Researcher: The target is an archaeal metallopeptidase domain-containing protein, with this sequence: MTIGTNQRRLSSSENFDEVFELVKTATEQSLGKHRAGLTLVLGDIPNSVGAFHEMGSNAIVMNRNLLKIIERLAKSRTSKNAYVFMILLHEYLHSLGYTDDRQVRLLGKRITNEFLGGKHIAAEMAVRPLDQFFPDLPKYSVFRDKGQFETIRRFDSSSTPYIA

The starting minibinder is: MEEEEEKIVNIDEFEEVKERMQDKLQELLEKHGLDIDPRSFTISHVYPPFDIEELAREVLRFMIRYFKPRHGVDISEEELEEVLREALEEQ

Folding the sequences together gives this model.
């Protein structure tokens, strides 16, 4: 699999499952590790938090409101899918047992460089603040109350689309 | 180059505060009779640029509010502010 082929696969992805398959492929190629059985949950959490994972659980919780804001602000499918790739990779690494967030950010950048190339926007998103890629993001700092979560019913299938 | 290093250092400063918050929160949870490891609860992103104290408070509140429905934790605002204060002071 070439870097150019991987870039095209990411930019053409239409749902979370397709992006997550790339995350798993990239991680296996870089670390020789994989895991199955994860569920994606969309939740209302502070916009300073993109996602979280409880170790030992099978759930990745992604910030629903922030994702909608990113979808609105993204100027291309490539930048939107790069955000989703970076978020899912970060939590996937946590689910494999990497608990140190600094280590995970640097490892995520390395994996992304190997898979998508060092000039791809996703590699920089792993280690830089999001407002550098979405300058209008601070205008949407309104935060909904924590504690409401929604499971994505079809994360483990290609029938779970998200809007471009 | 310095812009990139400055942002990396800022994130690293928050991670040091977060580690201390996790230690102090674990002590507090033990006083409430709870065997919960805050490090098992990972958070992927920080919304920079930010005031480290404000971000730390927001993350700590999120962690505590997540624990309440799952474990029946009832930590007061005074206890939260004590954890935060101690985590912001380097020992």

Modeller: All structures and outcomes here are predictions from a structural model, plausible but unverified by measurement.

Researcher: The binder's strand residue I43 rests against target V49. What happens to predicted affinity with I43V?

Modeller: It holds steady. Valine keeps that contact and also meets target F52, while binder H45 gains a backbone hydrogen bond to target R105. Either branched side chain seems to suit the strand. The starting design remains the current lead.

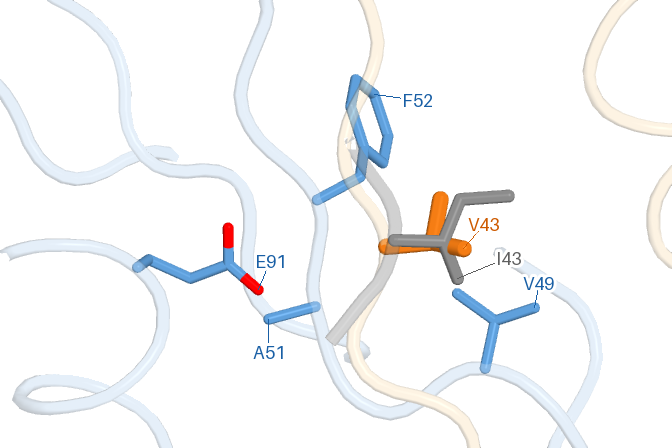
I43V near target V49, A51, F52 and E91, with the old side chain gray, the new one orange and target residues blue. In every panel, a dashed line is a polar contact in that particular model; the text counts only contacts that most of the models share.

Researcher: In the binder's loops, S40 pairs its backbone with target M55, Y47 has no stable partner, and P48 lies against target P129. Would binding be better or worse after S40Y+Y47K+P48F?

Modeller: Neither, it should be similar. Y40 adds packing on target M55, K47 reaches target S48 and S141, and F48 still meets P129. Binder E4 loses its salt bridge to target R128, perhaps offsetting the gains. None is kept.

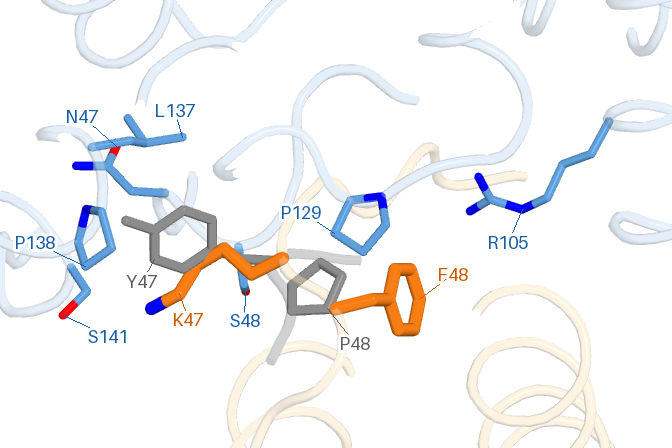
Y47K and P48F near target S48, P129 and S141.

Researcher: On binder helix 2, E15 forms a salt bridge with target R105 and touches R102 and the like-charged D101. Loop residue P49 grazes target D131. Is E15Q+P49Y likely to hurt?

Modeller: No, the interaction probably stays the same. Q15 has no lasting contact, and Y49 only brushes target S48 and S141. Losing an attraction and a repulsion together may cancel out. The current lead stands.

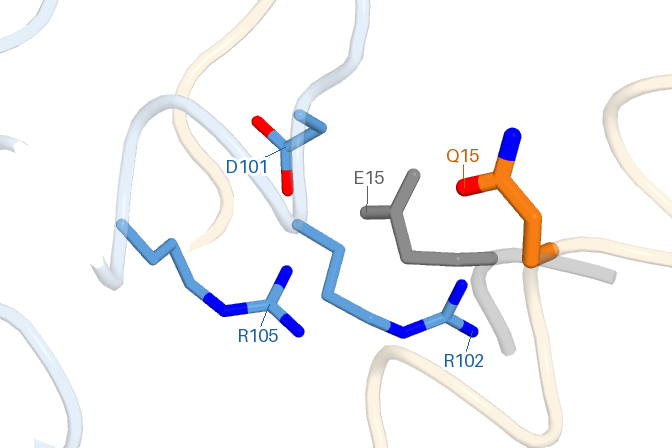
E15Q beside target D101, R102 and R105.

Researcher: Binder E16, on helix 2, just reaches target R102, and R65, on helix 3, has no regular partner. Should I expect E16Y+R65A to boost binding?

Modeller: No, expect no change. Y16 finds nothing to hold, and A65 skims target F149. Both positions appear peripheral, and neither substitution is retained.

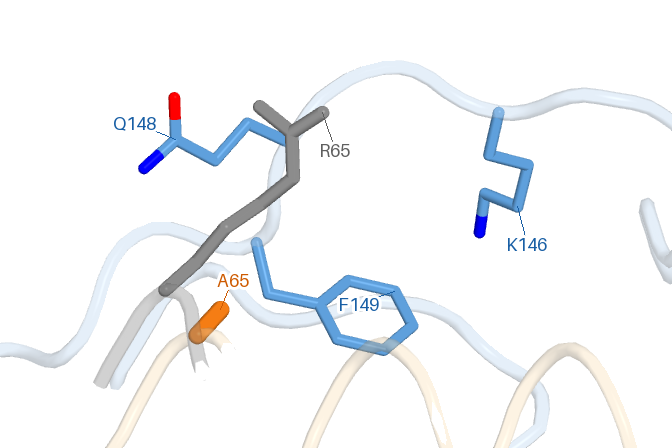
R65A near target K146, Q148 and F149.

Researcher: Binder E19, on helix 2, pairs with target R102 but sits near the acidic D100. F62, on helix 3, nestles against target I45, P46 and F52. What does E19Q+F62Y do to affinity?

Modeller: Predicted affinity is about level, so the current lead stays. Q19 gives up the salt bridge and only grazes target D100. Y62 keeps all three partners, suggesting that this hydrophobic patch accepts either aromatic ring.

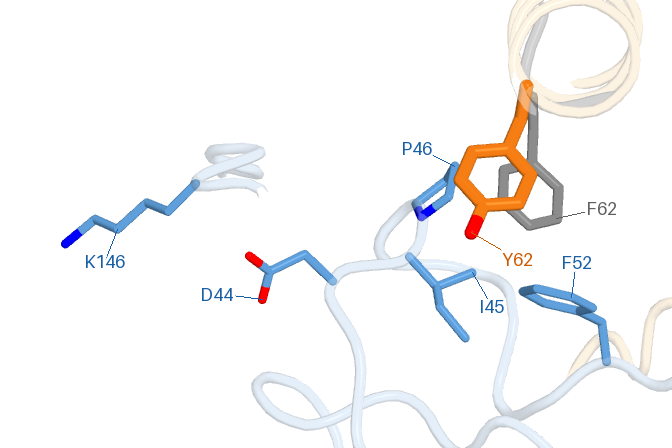
F62Y against target I45, P46 and F52.

Researcher: The binder's strand residue S44 pairs its backbone with target A51, touches H90 and hydrogen-bonds to E91. Loop residue Y47 and helix 3 residue P69 lack steady partners. Better or worse after S44A+Y47S+P69R?

Modeller: Better, by prediction, and this mutant becomes the current lead. A44 pairs its backbone with target G50, S47 brushes target D131, and R69 forms a salt bridge with target D145. That charge pair or the altered strand pairing could help, and removing a proline may steady the helix, but no single substitution can be credited.

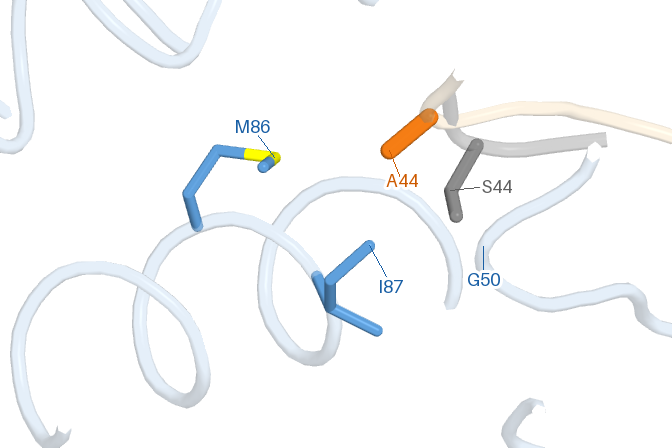
S44A near target G50, M86 and I87, with the old binder laid onto the new pose.

Researcher: On binder helix 3, F62 now covers target I45, P46, V49 and F52, and R65 has a salt bridge to target D145. Is F62R+R65V likely to hurt?

Modeller: Yes, it likely does, and both are discarded. No reliable bound arrangement emerges, so the new contacts are unknown. Putting a charge on a hydrophobic patch is a plausible cause, though R65V also removes a charge pair.

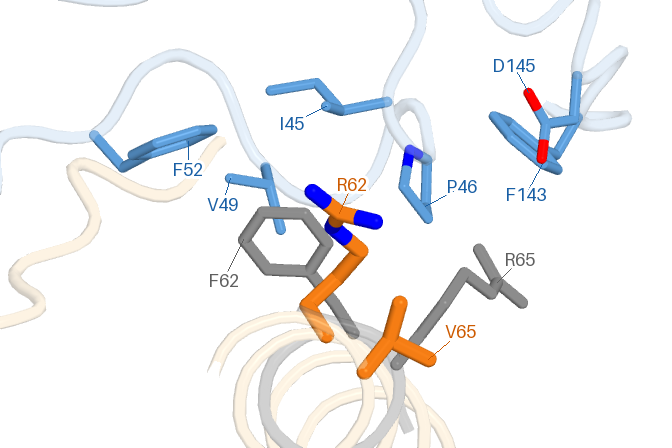
F62R and R65V near target I45, P46, V49, F52 and D145.

Researcher: Binder E15 still sits between target D101 and R105. Y66, on helix 3, leans on target F52 and E54 and hydrogen-bonds to the latter. Should I expect a boost from E15K+Y66D?

Modeller: No, expect a steep decline, and the current lead stays. The binder's placement becomes too uncertain to read contacts. Aspartate would remove the ring from target F52 and put a negative charge near E54, while lysine could repel target R105. Either or both may be responsible.

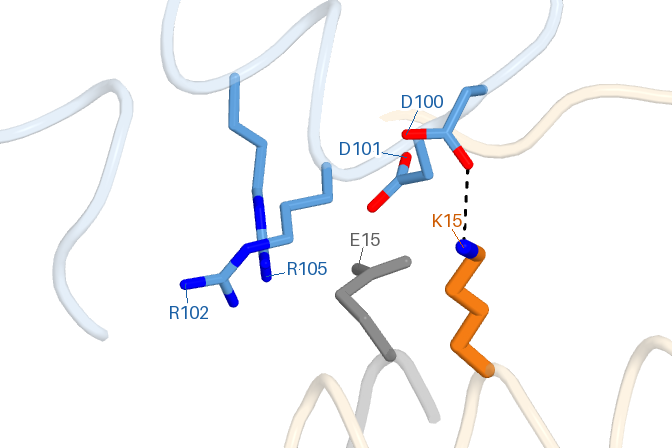
E15K beside target D100, D101, R102 and R105.

Researcher: Binder E15 pairs with target R105, and neighbouring E16 lightly touches target R102. What happens to affinity with E15L+E16R?

Modeller: It is predicted to hold steady. L15 rests on target D101, and R16 sits near the like-charged R102 with no apparent net cost. The salt bridge at binder position 15 again looks dispensable. Neither substitution carries forward.

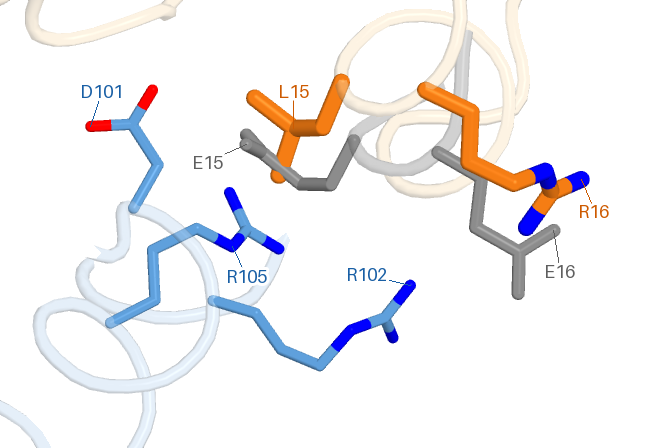
E15L and E16R facing target D101, R102 and R105.

Researcher: With binder E16 grazing target R102 and binder R65 paired with target D145, would binding be better or worse after E16Q+R65M?

Modeller: Neither, it should be similar, and the current lead is unchanged. The binder shifts, and neither new residue holds a contact, though binder A44 settles against target A51. The R65 salt bridge seems expendable, which points toward F62R as the cause of the decline with F62R+R65V.

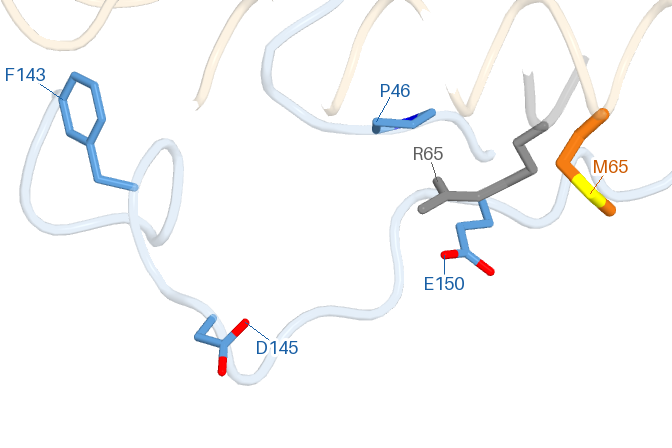
R65M near target P46, F143, D145 and E150.

Researcher: The binder's loop residue I11 lies against target R128 and P129. Is I11F likely to weaken the interaction?

Modeller: No, it probably stays the same. The ring rests on target R105 instead, and binder V46 gains a backbone hydrogen bond with target L130. This looks like an even trade, and it isn't adopted.

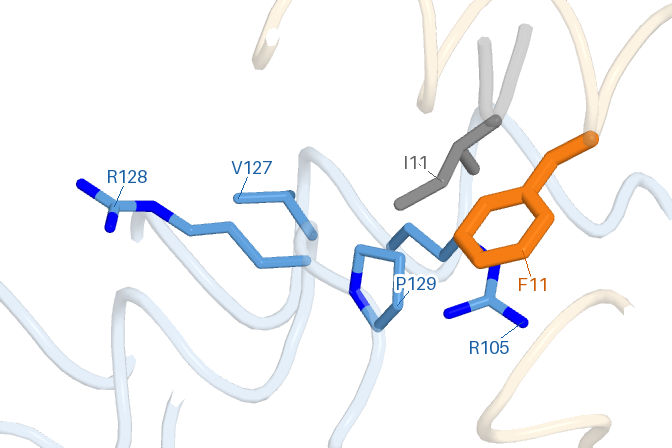
I11F among target R105, V127, R128 and P129.

Researcher: I8, on binder helix 1, makes only glancing contact with target R128. Should I8L boost binding?

Modeller: No, expect no change. Leucine has no steady partner, and binder I11 and K18 lose their packing on target P129 and D101, respectively. These contacts seem to matter little. I8 stays.

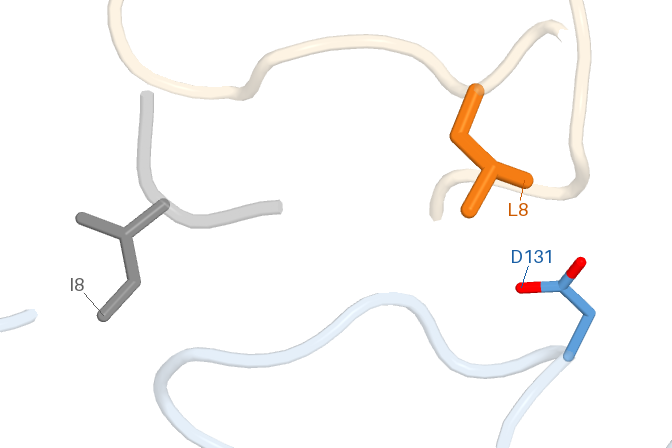
I8L with target D131, the old binder laid onto the new pose.

Researcher: The binder's strand residue F41 sits against target F52. What happens to affinity with F41L?

Modeller: Predicted affinity rises, making this the current lead. Leucine still meets target F52, but the binder shifts. Its A44 gains packing on target A51, while its I11 and E58 lose packing on target P129 and P46. The smaller side chain may let the strand seat better, though the contacts alone don't explain the gain.

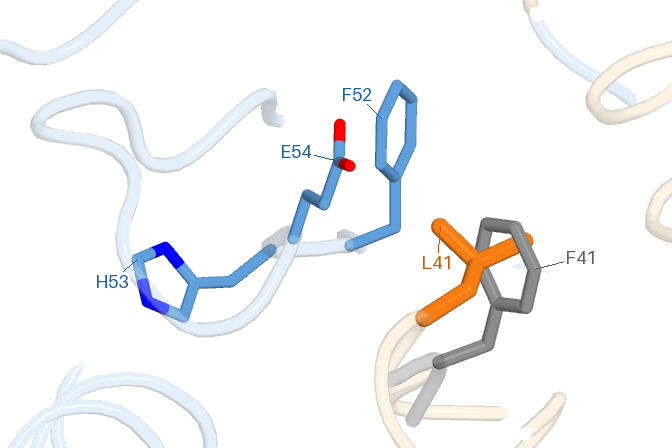
F41L beside target F52, H53 and E54.

Researcher: The binder's loop residue S40 touches target M55 and pairs with its backbone, while binder R65 bridges to target D145. Better or worse after S40R+R65D?

Modeller: Better, in the model, and both join the current lead. R40 keeps those contacts and adds a side-chain hydrogen bond to the M55 backbone. D65 has no stable partner, and binder A44 now reaches target I87. The extra bond may secure the strand's end, but neither substitution is tested alone.

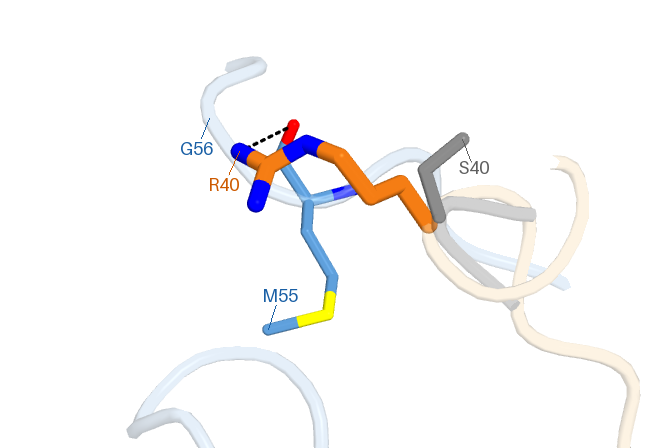
S40R next to target M55 and G56.

Researcher: The binder's loop residue P49 brushes target D131, and L55, on helix 3, brushes target S48. Is P49G+L55Q likely to hurt?

Modeller: No, it should actually help, and this becomes the current lead. G49 only skims target D131 and P138, and Q55 skims S48. Nearby, binder H45 gains packing on target S48 while losing a hydrogen bond to R105, binder V46 meets target G50, and binder E58 hydrogen-bonds to the S48 backbone. Glycine's flexibility may let the loop settle, although Q55 could contribute too.

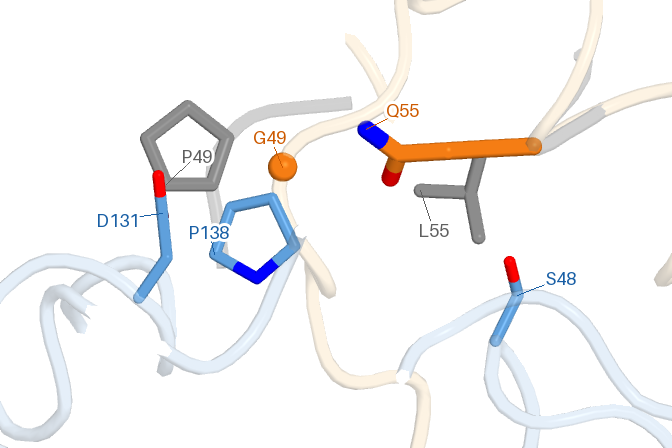
P49G and L55Q near target S48, D131 and P138, with the old binder laid onto the new pose.

Researcher: Binder I43 touches target V49. In the following loop, V46 pairs its backbone with target S48 and lies against G50 and L130, while binder F50 rests on target S141. Should I expect a boost from I43V+V46L+F50D?

Modeller: No, expect a large decline, so all are dropped. V43 keeps its contact, L46 additionally reaches target L66, Y83 and I87, and D50 has no partner. Binder A44 loses packing on target E91, and binder S47 loses its backbone bond with target L130. Since I43V is neutral in the starting design, crowding by leucine and loss of the F50 ring are the likelier causes.

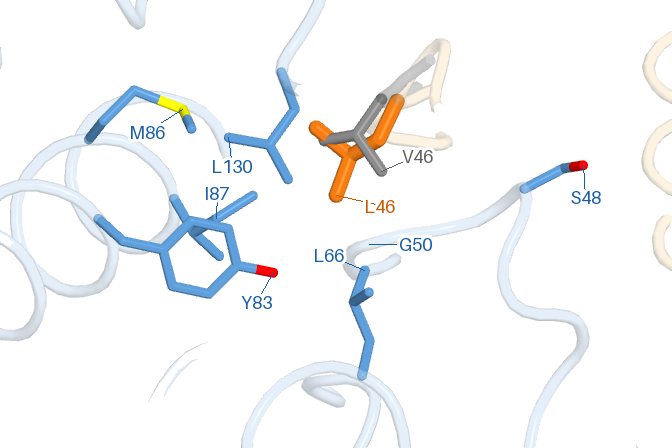
V46L among target S48, G50, L66, Y83, I87 and L130.

Researcher: E6, on binder helix 1, has no lasting target contact, and binder V46 again has target S48, G50 and L130. What happens to affinity with E6R+V46L?

Modeller: Predicted affinity falls, and the current lead stands. R6 has no partner either. L46 adds target Y83 and I87 but loses the backbone pairing with S48. Both leucine mutants touch more of the target yet fare worse, suggesting that the bulkier side chain disturbs the loop's backbone bonds, though V46L is never isolated.

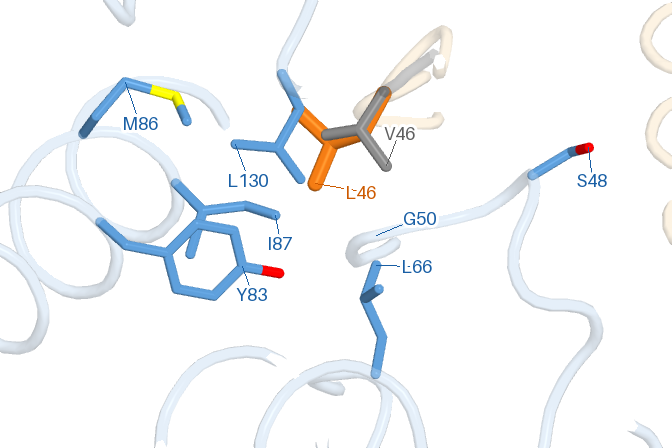
V46L with target S48, G50, Y83, I87 and L130.

Researcher: The binder's loop residue P48 now lies against target S48. Would binding be better or worse after P48Q?

Modeller: Neither, it should be similar. Glutamine hydrogen-bonds to target S141 and the N47 backbone, but binder S47 loses its backbone bond with target L130, perhaps cancelling the benefit. P48 stays.

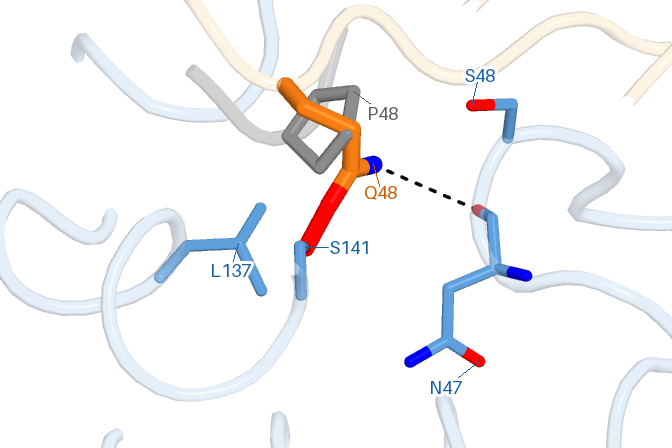
P48Q near target N47, S48, L137 and S141.

Researcher: Which design comes out best overall?

Modeller: The one carrying S40R+F41L+S44A+Y47S+P49G+L55Q+R65D+P69R, which is predicted to bind far better than the start, with a confidently modelled interface. Its sequence is: MEEEEEKIVNIDEFEEVKERMQDKLQELLEKHGLDIDPRRLTIAHVSPGFDIEEQAREVLRFMIDYFKRRHGVDISEEELEEVLREALEEQ

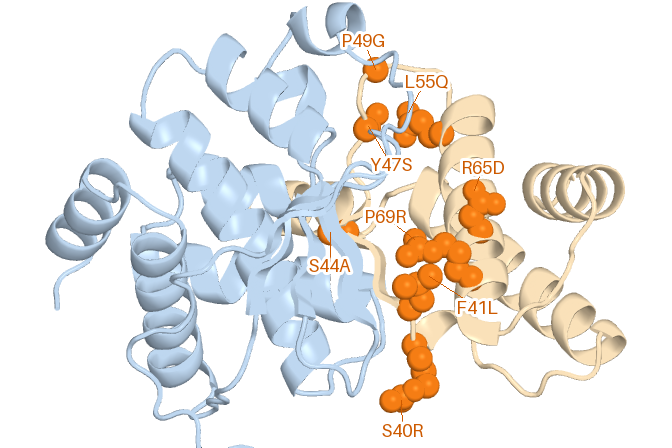
The final complex, with the target pale blue, the binder pale orange and side chains that differ from the start as orange spheres.

Researcher: What does this target want from a binder?

Modeller: The predictions favor a strand and loop held by backbone hydrogen bonds, from binder R40 and T42 at target M55 and H53, through A44 at G50 and A51, to V46 and S47 at S48, L130 and D131. Modest side chains suit this stretch: leucine at 41, isoleucine or valine at 43, alanine at 44 and valine at 46. Arginine at 40 and glycine at 49 each arrive in a favorable pair, so their individual value is uncertain.

On helix 3, the predictions favor aromatic rings: phenylalanine or tyrosine at 62 over target I45, P46 and F52, and tyrosine at 66 against target F52 and E54. Binder E58 and R70 add polar links to target S48 and E54, respectively. Helix 2 offers salt bridges to target D101, R102 and R105, but binder positions 15, 16 and 19 tolerate several replacements, as does 65.

The changes to avoid, judging from combined substitutions, are charges at binder positions 62 and 66, leucine at 46, and possibly aspartate at 50 or lysine at 15. Extra side-chain contacts don't appear to pay when they cost backbone pairing.